The target is a tetrapyrrole biosynthesis glutamyl-tRNA reductase dimerisation domain-containing protein from Hymenobacter.

Target sequence: MTPTNVNSAEWMGEQATASTIQRLTATLEQLRQEELRRFSKRLAPEEAASLDELTTALVQRVLQSMVGQIGAARQRGNSTPLLQVLSGLFDLNQAAAPVPTV

Starting nanobody, numbered sequentially along the chain: QVQLQESGGGLVQAGGSLRLSCAASGRTISNYGMGWFRQAPGKEREFVATVTRVYDIAVYADFVKGRFTLSRDNAKNMVYLQMNSLKPEDTAVYYCGASRRLEMLEDAENYDYWGQGTQVTVSS

This is the structural model for those sequences.
């Protein structure tokens, strides 16, 4: 099998990278919804909609930056340390892979 | 409630390009993660790419290696897969799927709606 030529391609990810990006997305969306619920209780519908749009745009920008950094780290030859830091910061992994309990 | 129809497949020489389209109807796709899968004869359906239902984060299978680009147009209720630098091993029926989940989108089992598929054939 010929080795993959990573030096000539901008590409995202192995399976662990794809899973981490999706978990990060889901975690940040859950946090956004929790804060929206807390702060929207006393808002008019138009104000709540504006907050929804603002926080969606903010989280999207942060996520895209993180995805870009993961891609850059992989292009430099090793994204594993960054993936581990992100997983720990946002508690994305099960408590240590491979844990045999639920 | 969501109906999906793929188009844009065909016969192309290795190194060529195709753009697949997935037209959705019944409901807007803005509330769905949208994915592309492919199935070659004798093989199981294989993940190609997906875009999350919020934030438009695209995730690709490792074999794509930058050759394919997924995009969505919520106003037209369309999803696209631009496929460049095609290889004979890309020959398959390509399916568009829709999911309400935010993760585990590599698993075909997490998609509730599917199109009928479009054939892509890449000749040497």
């Amino acid at each position: 099998m010929t080795p993959t030529n990573v030096n000539s391609a901008e590409w995202m990810g192995e399976q662990a990278t794809a899973s981490t990006i999706q978990r990060l997305t889901a975690t940040l969306e859950q946090l956004r919804q929790e804060e929206l619920r807390r702060f929207s209780k006393r808002l008019a519908p138009e104000e709540a909609a504006s907050l929804d749009e603002l926080t969606t745009a903010l989280v999207q920008r942060v996520l895209q930056s993180m995805v870009g950094q993961i891609g850059a780290a992989r292009q430099r030859g090793n994204s594993t340390p960054l993936l581990q830091v992100l997983s720990g910061l946002f508690d994305l992994n099960q408590a240590a892979a491979p844990v045999p309990t639920v | 409630q969501v109906q999906l129809q793929e188009s844009g497949g065909g016969l192309v020489q290795a190194g060529g390009s195709l753009r697949l389209s997935c037209a959705a109807s019944g409901r807007t796709i803005s509330n769905y993660g949208m994915g592309w899968f492919r199935q070659a004869p004798g093989k199981e359906r294989e993940f190609v790419a997906t875009v999350t239902r919020v934030y438009d984060i695209a995730v690709y299978a490792d074999f794509v290696k930058g050759r394919f680009t997924l995009s969505r147009d919520n106003a037209k209720n369309m999803v696209y897969l631009q496929m460049n630098s095609l290889k004979p091993e890309d020959t398959a029926v390509y399916y568009c799927g829709a999911s309400r989940r935010l993760e585990m989108l590599e698993d075909a089992e997490n998609y509730d709606y599917w199109g009928q598929g479009t054939q892509v054939t890449v000749s040497s």

Every structure and binding outcome here comes from computation, not from experiment.

The first step changes the binder's Val54 to Trp and Tyr55 to Asn, both in CDR2. Val54 rests against target Glu29, while Tyr55 packs against target Thr25, Glu29, Thr56, Val59, Gln60 and Leu63 and hydrogen-bonds to Glu29 and Arg32. The predicted call is far worse. No reliable pose emerges; losing the broadly engaged ring is a likely cause, though the bulky Trp may contribute.

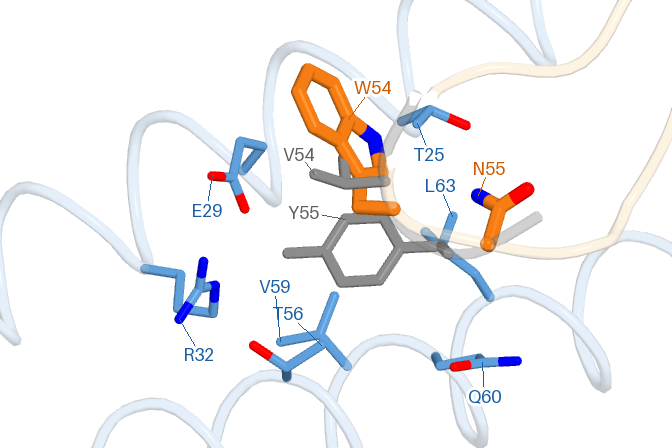
Val54 to Trp and Tyr55 to Asn, overlaid on the earlier pose near target Glu29 and Arg32, with old side chains gray, new ones orange and target residues blue. In every panel, a dashed line is a polar contact in that particular model; some don't hold up in repeat predictions, and the text doesn't count them.

The next step changes Tyr55 to Phe, removing only the hydroxyl from the residue that bonds to target Glu29 and Arg32. Compared with the best design so far, still the starting one, the binder shows a large predicted loss of affinity. It cannot be placed with confidence, which suggests that the ring needs its polar tip.

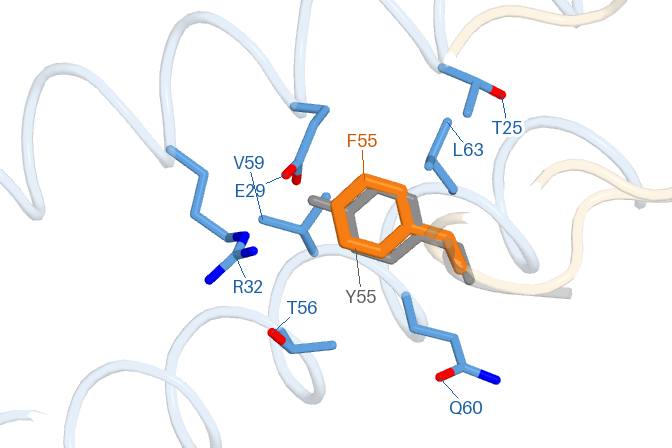
Tyr55 to Phe, overlaid on the earlier pose near target Glu29 and Arg32.

Also in CDR2, Ile57 to Val shortens a side chain that leans on target Leu63. With this substitution, the binder is predicted to bind worse. Val still reaches Leu63, but the pose shifts, perhaps because the smaller residue fills this hydrophobic patch less well.

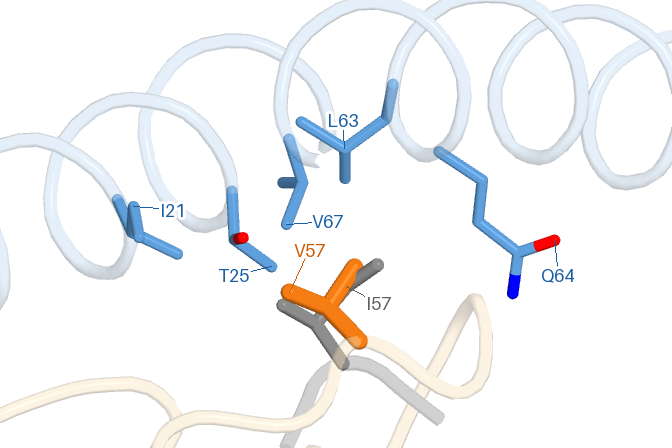
Ile57 to Val, near target Leu63, Gln64 and Val67.

In CDR3, one step combines Glu103 to Ile, Leu105 to Ser and Glu106 to Asp. All three original residues contact target Gln22, Leu105 through a backbone hydrogen bond, and Glu103 also forms a salt bridge with target Arg23. The prediction comes out far worse. No dependable pose remains; the contacts around Gln22 may be disrupted, but no single substitution can be blamed.

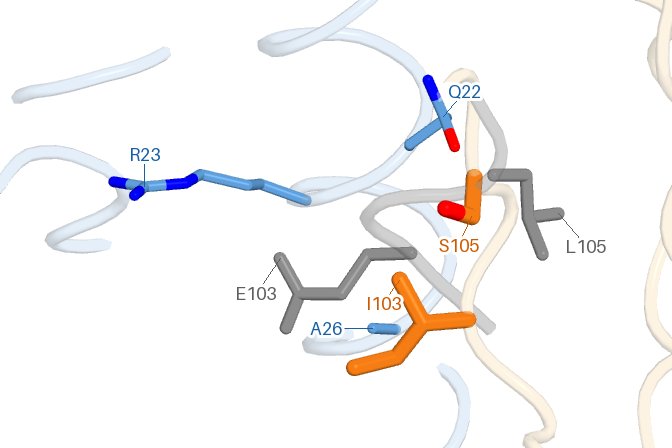
Glu103 to Ile and Leu105 to Ser, overlaid on the earlier pose near target Gln22 and Arg23.

Val54 to Ile and Tyr55 to Asp alter the two CDR2 residues that meet target Glu29. Against the best design so far, predicted affinity falls sharply. The binder finds no convincing placement. Asp lacks the ring and would bring a negative charge near Glu29, both probably unfavorable.

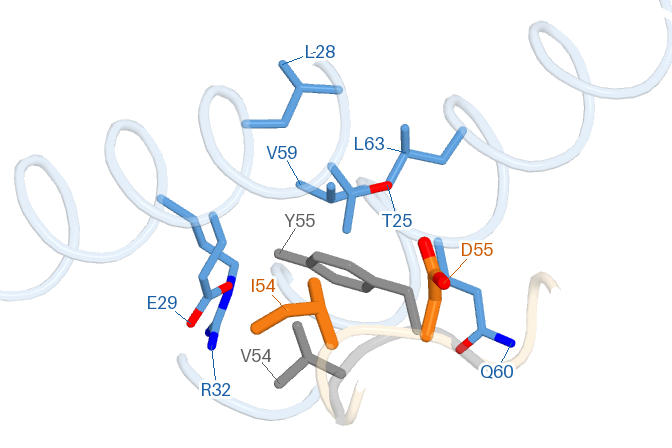
Val54 to Ile and Tyr55 to Asp, overlaid on the earlier pose near target Glu29 and Arg32.

Another step joins Tyr55 to Asn, Ile57 to Val and Glu103 to Trp. The first two positions share target Leu63, and the third pairs with target Arg23. This binder is expected to bind far worse. Its pose is unresolved, and losing Tyr55 could be explanation enough.

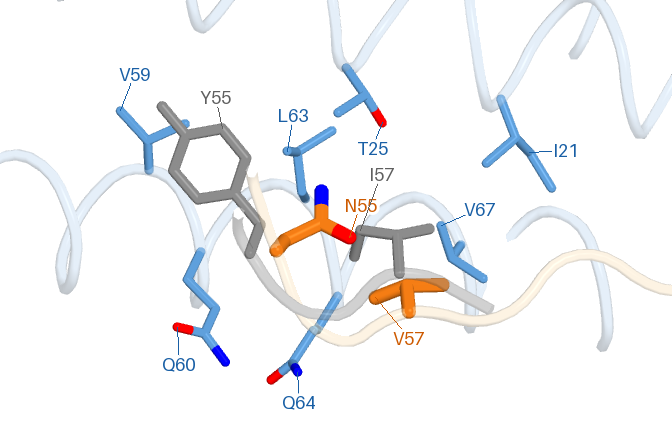
Tyr55 to Asn and Ile57 to Val, overlaid on the earlier pose near target Gln60 and Leu63.

Next come Thr52 to Asp in CDR2 and Glu106 to Met in CDR3. Thr52 lies against target Thr25, and Glu106 hydrogen-bonds to target Gln22. The predicted call is better, making this the best design so far. Asp52 keeps the Thr25 contact, Met106 settles on target Ala18 and Ser19, and binder Val59 gains contact with Gln22. A nonpolar side chain may suit those small helix residues, although the two substitutions are not tested apart.

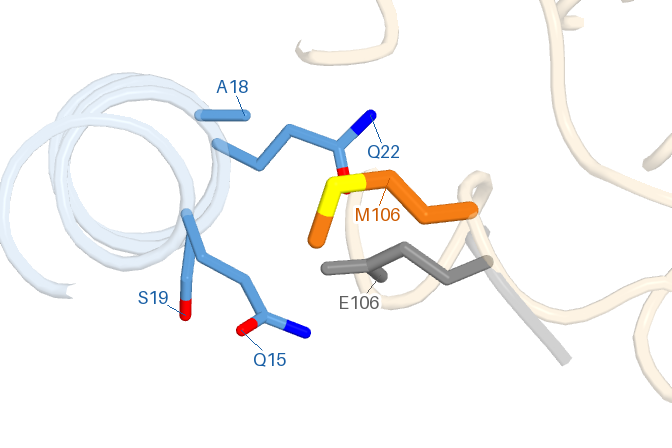
Glu106 to Met, near target Ala18, Ser19 and Gln22.

On this new background, Tyr55 to Asp is tried alone. The tyrosine has its earlier contacts plus a backbone hydrogen bond with target Gln60. Relative to the best design so far, the computed loss of affinity is large. No trustworthy pose appears, so Asp is damaging even with binder Val54 intact.

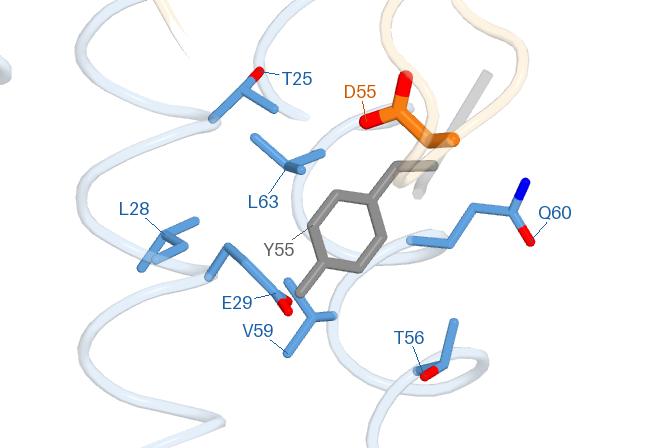
Tyr55 to Asp, overlaid on the earlier pose near target Glu29, Gln60 and Leu63.

Thr50 to Gln lengthens a CDR2 residue that only grazes target Gln22. With it in place, the binder is predicted to bind better, and the substitution is carried forward. Gln50 hydrogen-bonds to Gln22, binder Glu103 recovers its salt bridge with target Arg23, and framework Asp62 no longer sits close to the like-charged target Glu14. The longer amide probably reaches Gln22 more easily.

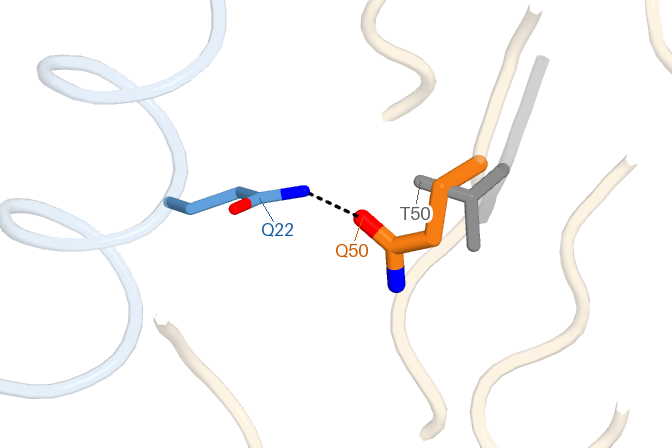
Thr50 to Gln, near target Gln22.

A CDR3 step makes Arg100 to Val, Met104 to Ile and Leu105 to Asp. Arg100 hydrogen-bonds to the backbone of target Thr101, Met104 brushes target Gln22 and Ala97, and Leu105 has its backbone bond with Gln22. The modelled verdict is far worse. Ile104 and Asp105 both make backbone bonds with Gln22, but Val100 only skims target Val99. Binder Glu103 and Met106 lose some packing, and Asp62 again nears target Glu14. These losses together may outweigh the added bond.

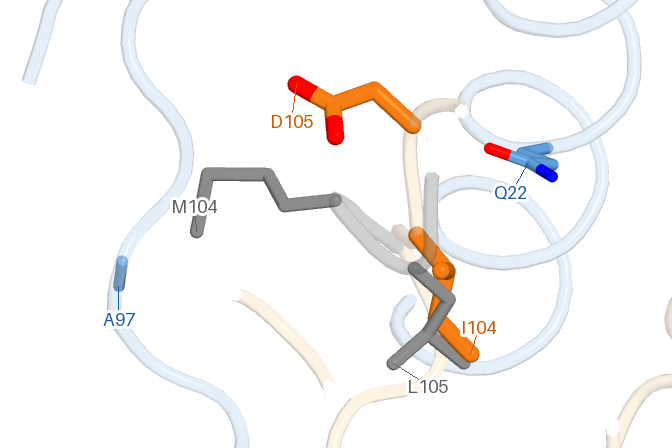
Met104 to Ile and Leu105 to Asp, near target Gln22 and Ala97.

Staying in CDR3, the next step makes Leu102 to Met, Glu103 to Asp and Met106 to Val. Leu102 covers target Ala26 and Glu29, Glu103 touches Gln22 and Ala26 and pairs with Arg23, and Met106 covers Ala18 and Ser19. Compared with the best design so far, predicted affinity rises, and all three are kept. Met102 retains its predecessor's contacts, Asp103 packs against Arg23 and Ala26 without the salt bridge, and Val106 meets Gln15 and Ala18. Framework Phe47 also reaches Ala18, while Asp62 stops packing against target Glu14. Shorter side chains may let the binder sit more snugly, though the credit cannot be divided.

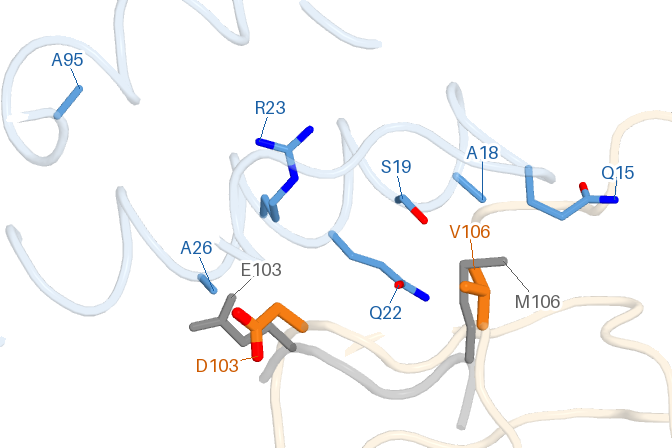
Glu103 to Asp and Met106 to Val, near target Gln15, Ala18, Arg23 and Ala26.

Ile57 to Leu, Asp103 to Gln and Leu105 to Glu follow. Ile57 touches target Leu63 and Gln64, Asp103 touches Arg23 and Ala26, and Leu105 bonds to Gln22. The binder is predicted to bind far worse. The pose shifts: Leu57 trades Gln64 for Val67, Gln103 leaves Arg23, and Glu105 hardly reaches Gln22. Binder Gln50 and Val59 also lose Gln22, and Phe47 loses Ala18, so a loosened hold on this helix is the likely reason.

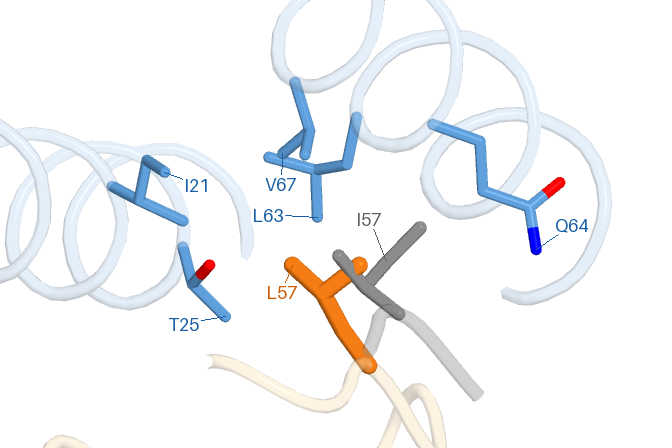
Ile57 to Leu, near target Leu63, Gln64 and Val67.

Tyr55 to Gly removes the whole side chain that spans target Thr25, Glu29 and the Thr56 to Leu63 stretch. The predicted call is far worse. No credible pose is found, presumably because glycine replaces neither the packing nor the side-chain hydrogen bonds.

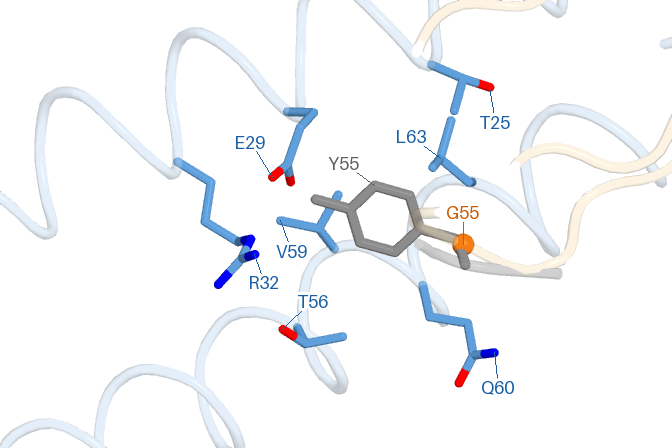
Tyr55 to Gly, overlaid on the earlier pose near target Thr25, Glu29 and Leu63.

The binder next receives Val54 to Asn, Val59 to Met and Asp103 to Glu. These residues touch, respectively, target Glu29; Ala18, Ile21 and Gln22; and Arg23 and Ala26. Against the best design so far, modelled affinity drops steeply. In a shifted pose, Asn54 and Glu103 make only glancing contact, Met59 trades Gln22 for Thr17, and Phe47 loses Ala18. The longer Met may displace the binder, but its effect is not isolated.

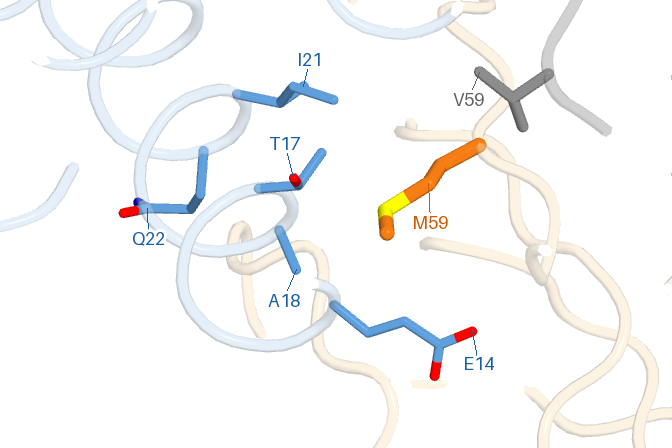
Val59 to Met, near target Thr17, Ala18, Ile21 and Gln22.

Asp52 to Gln, Met102 to Asn and Asp103 to Tyr change residues lying along target Arg23, Thr25, Ala26 and Glu29. With these in place, the binder is expected to bind far worse. The pose is too uncertain for contacts to explain why, though a polar Asn and a bulky Tyr may fit poorly over Ala26.

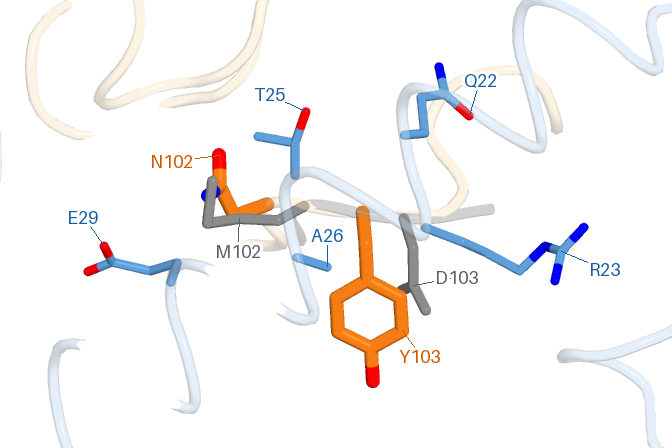
Met102 to Asn and Asp103 to Tyr, overlaid on the earlier pose near target Arg23, Ala26 and Glu29.

Tyr55 to His puts a smaller, polar ring where tyrosine packs against target Leu63 and bonds to Glu29 and Arg32. The computed verdict is far worse. There is no reliable placement; histidine is probably too short to provide both the packing and the bonds.

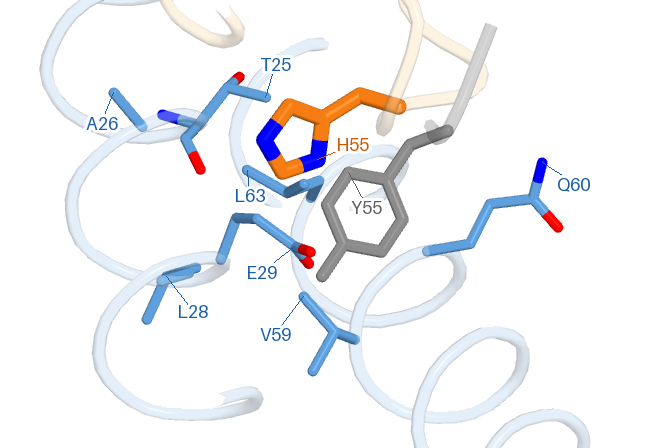
Tyr55 to His, overlaid on the earlier pose near target Glu29, Gln60 and Leu63.

A CDR2 step combines Val54 to Lys, Tyr55 to Ser and Val59 to Asn. The first two positions meet target Glu29, and the third covers Ala18, Ile21 and Gln22. Relative to the best design so far, a large loss of affinity is predicted. No pose is convincing. Lys could in principle pair with Glu29, but apparently cannot make up for the lost packing.

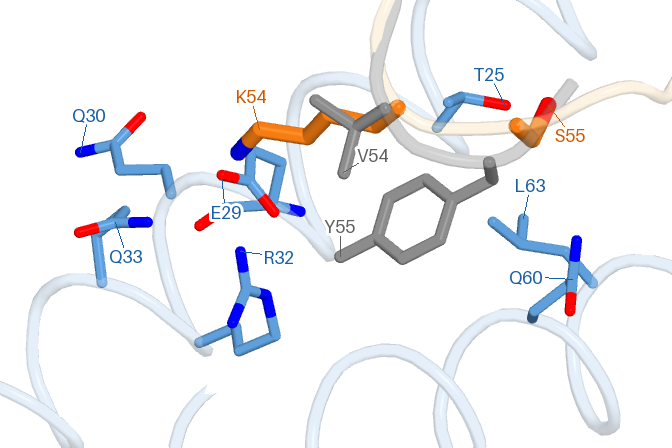
Val54 to Lys and Tyr55 to Ser, overlaid on the earlier pose near target Glu29 and Arg32.

Gln50 to Thr, Ile57 to Leu and Val106 to Glu alter residues that respectively bond to target Gln22, touch Leu63 and Gln64, and cover Gln15 and Ala18. This binder is expected to bind far worse. Thr50 still bonds to Gln22, and Glu106 packs against Ala18 and Ser19 with a backbone bond to Gln22. However, Leu57 touches only Val67, binder Val59 loses Gln22, and Asp62 approaches target Glu14. Weaker hydrophobic packing and charge repulsion may both contribute.

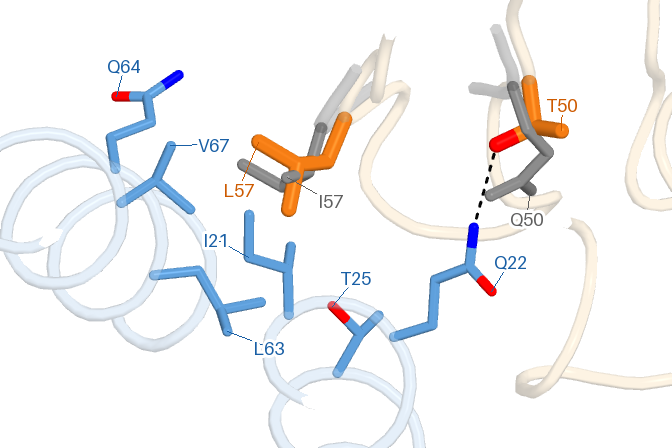
Gln50 to Thr and Ile57 to Leu, near target Gln22, Leu63 and Val67.

Met102 to Leu and Leu105 to Glu change the residue on target Ala26 and Glu29 and the one with a backbone bond to Gln22. The predicted call is far worse. Leu102 keeps both contacts, and Glu105 swaps the Gln22 bond for a salt bridge with target Arg23. Binder Asp103 loses Arg23 and Ala26, Phe47 loses Ala18, and Asp62 nears target Glu14. The new bridge may come at the expense of the loop's fit.

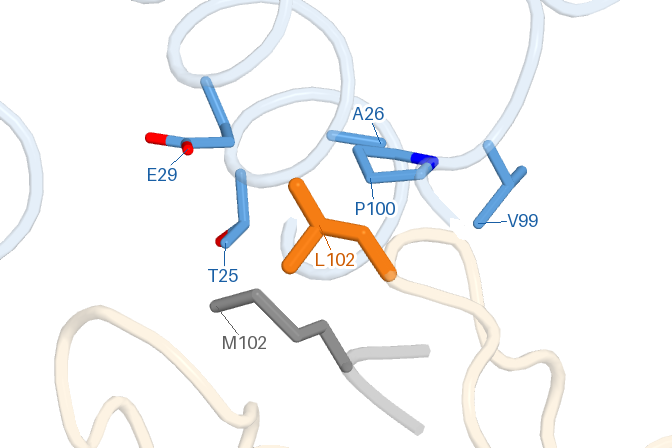
Met102 to Leu, near target Ala26 and Glu29.

The best design overall carries Thr50 to Gln, Thr52 to Asp, Leu102 to Met, Glu103 to Asp and Glu106 to Val. It is predicted to bind far better than the start, with a confidently modelled interface.

Final sequence: QVQLQESGGGLVQAGGSLRLSCAASGRTISNYGMGWFRQAPGKEREFVAQVDRVYDIAVYADFVKGRFTLSRDNAKNMVYLQMNSLKPEDTAVYYCGASRRMDMLVDAENYDYWGQGTQVTVSS

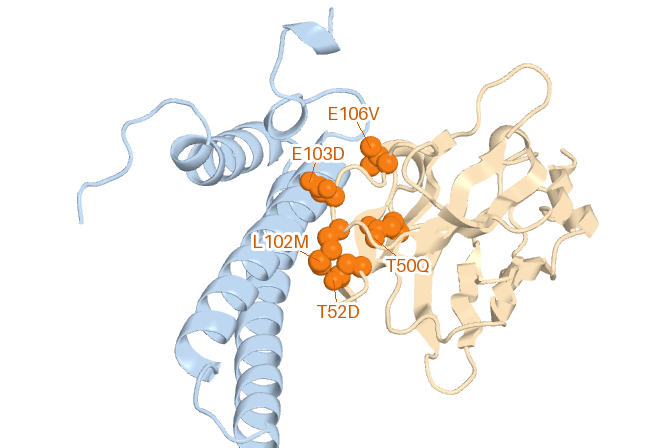
The final complex, with the target pale blue, the binder pale orange and side chains that differ from the start as orange spheres.

Above all, the predictions favor tyrosine at binder position 55, packing between two helical stretches of the target and hydrogen-bonding to Glu29 and Arg32. No replacement tried, even Phe, keeps a dependable pose. Around it, they favor Val54 on target Glu29, Ile57 on Leu63 and Gln64, and binder Val59 on Ala18, Ile21 and Gln22.

Target Gln22 is the other focus, best served in these models by an amide at binder position 50 and a backbone bond from Leu105. With less certainty, because the substitutions come in groups, the predictions favor Asp52 on target Thr25, a flexible nonpolar Met102 over Ala26, a short Asp103 beside Arg23, and a compact Val106 joining Phe47 on Gln15 and Ala18. Framework Asp62 adds a salt bridge with target Arg74.

The predictions disfavor replacing Tyr55 or shortening Ile57. Polar or acidic residues at binder position 105 appear only in poorer combinations, and several poorer designs bring Asp62 close to target Glu14. A new salt bridge or hydrogen bond does not appear to compensate when the surrounding packing is lost.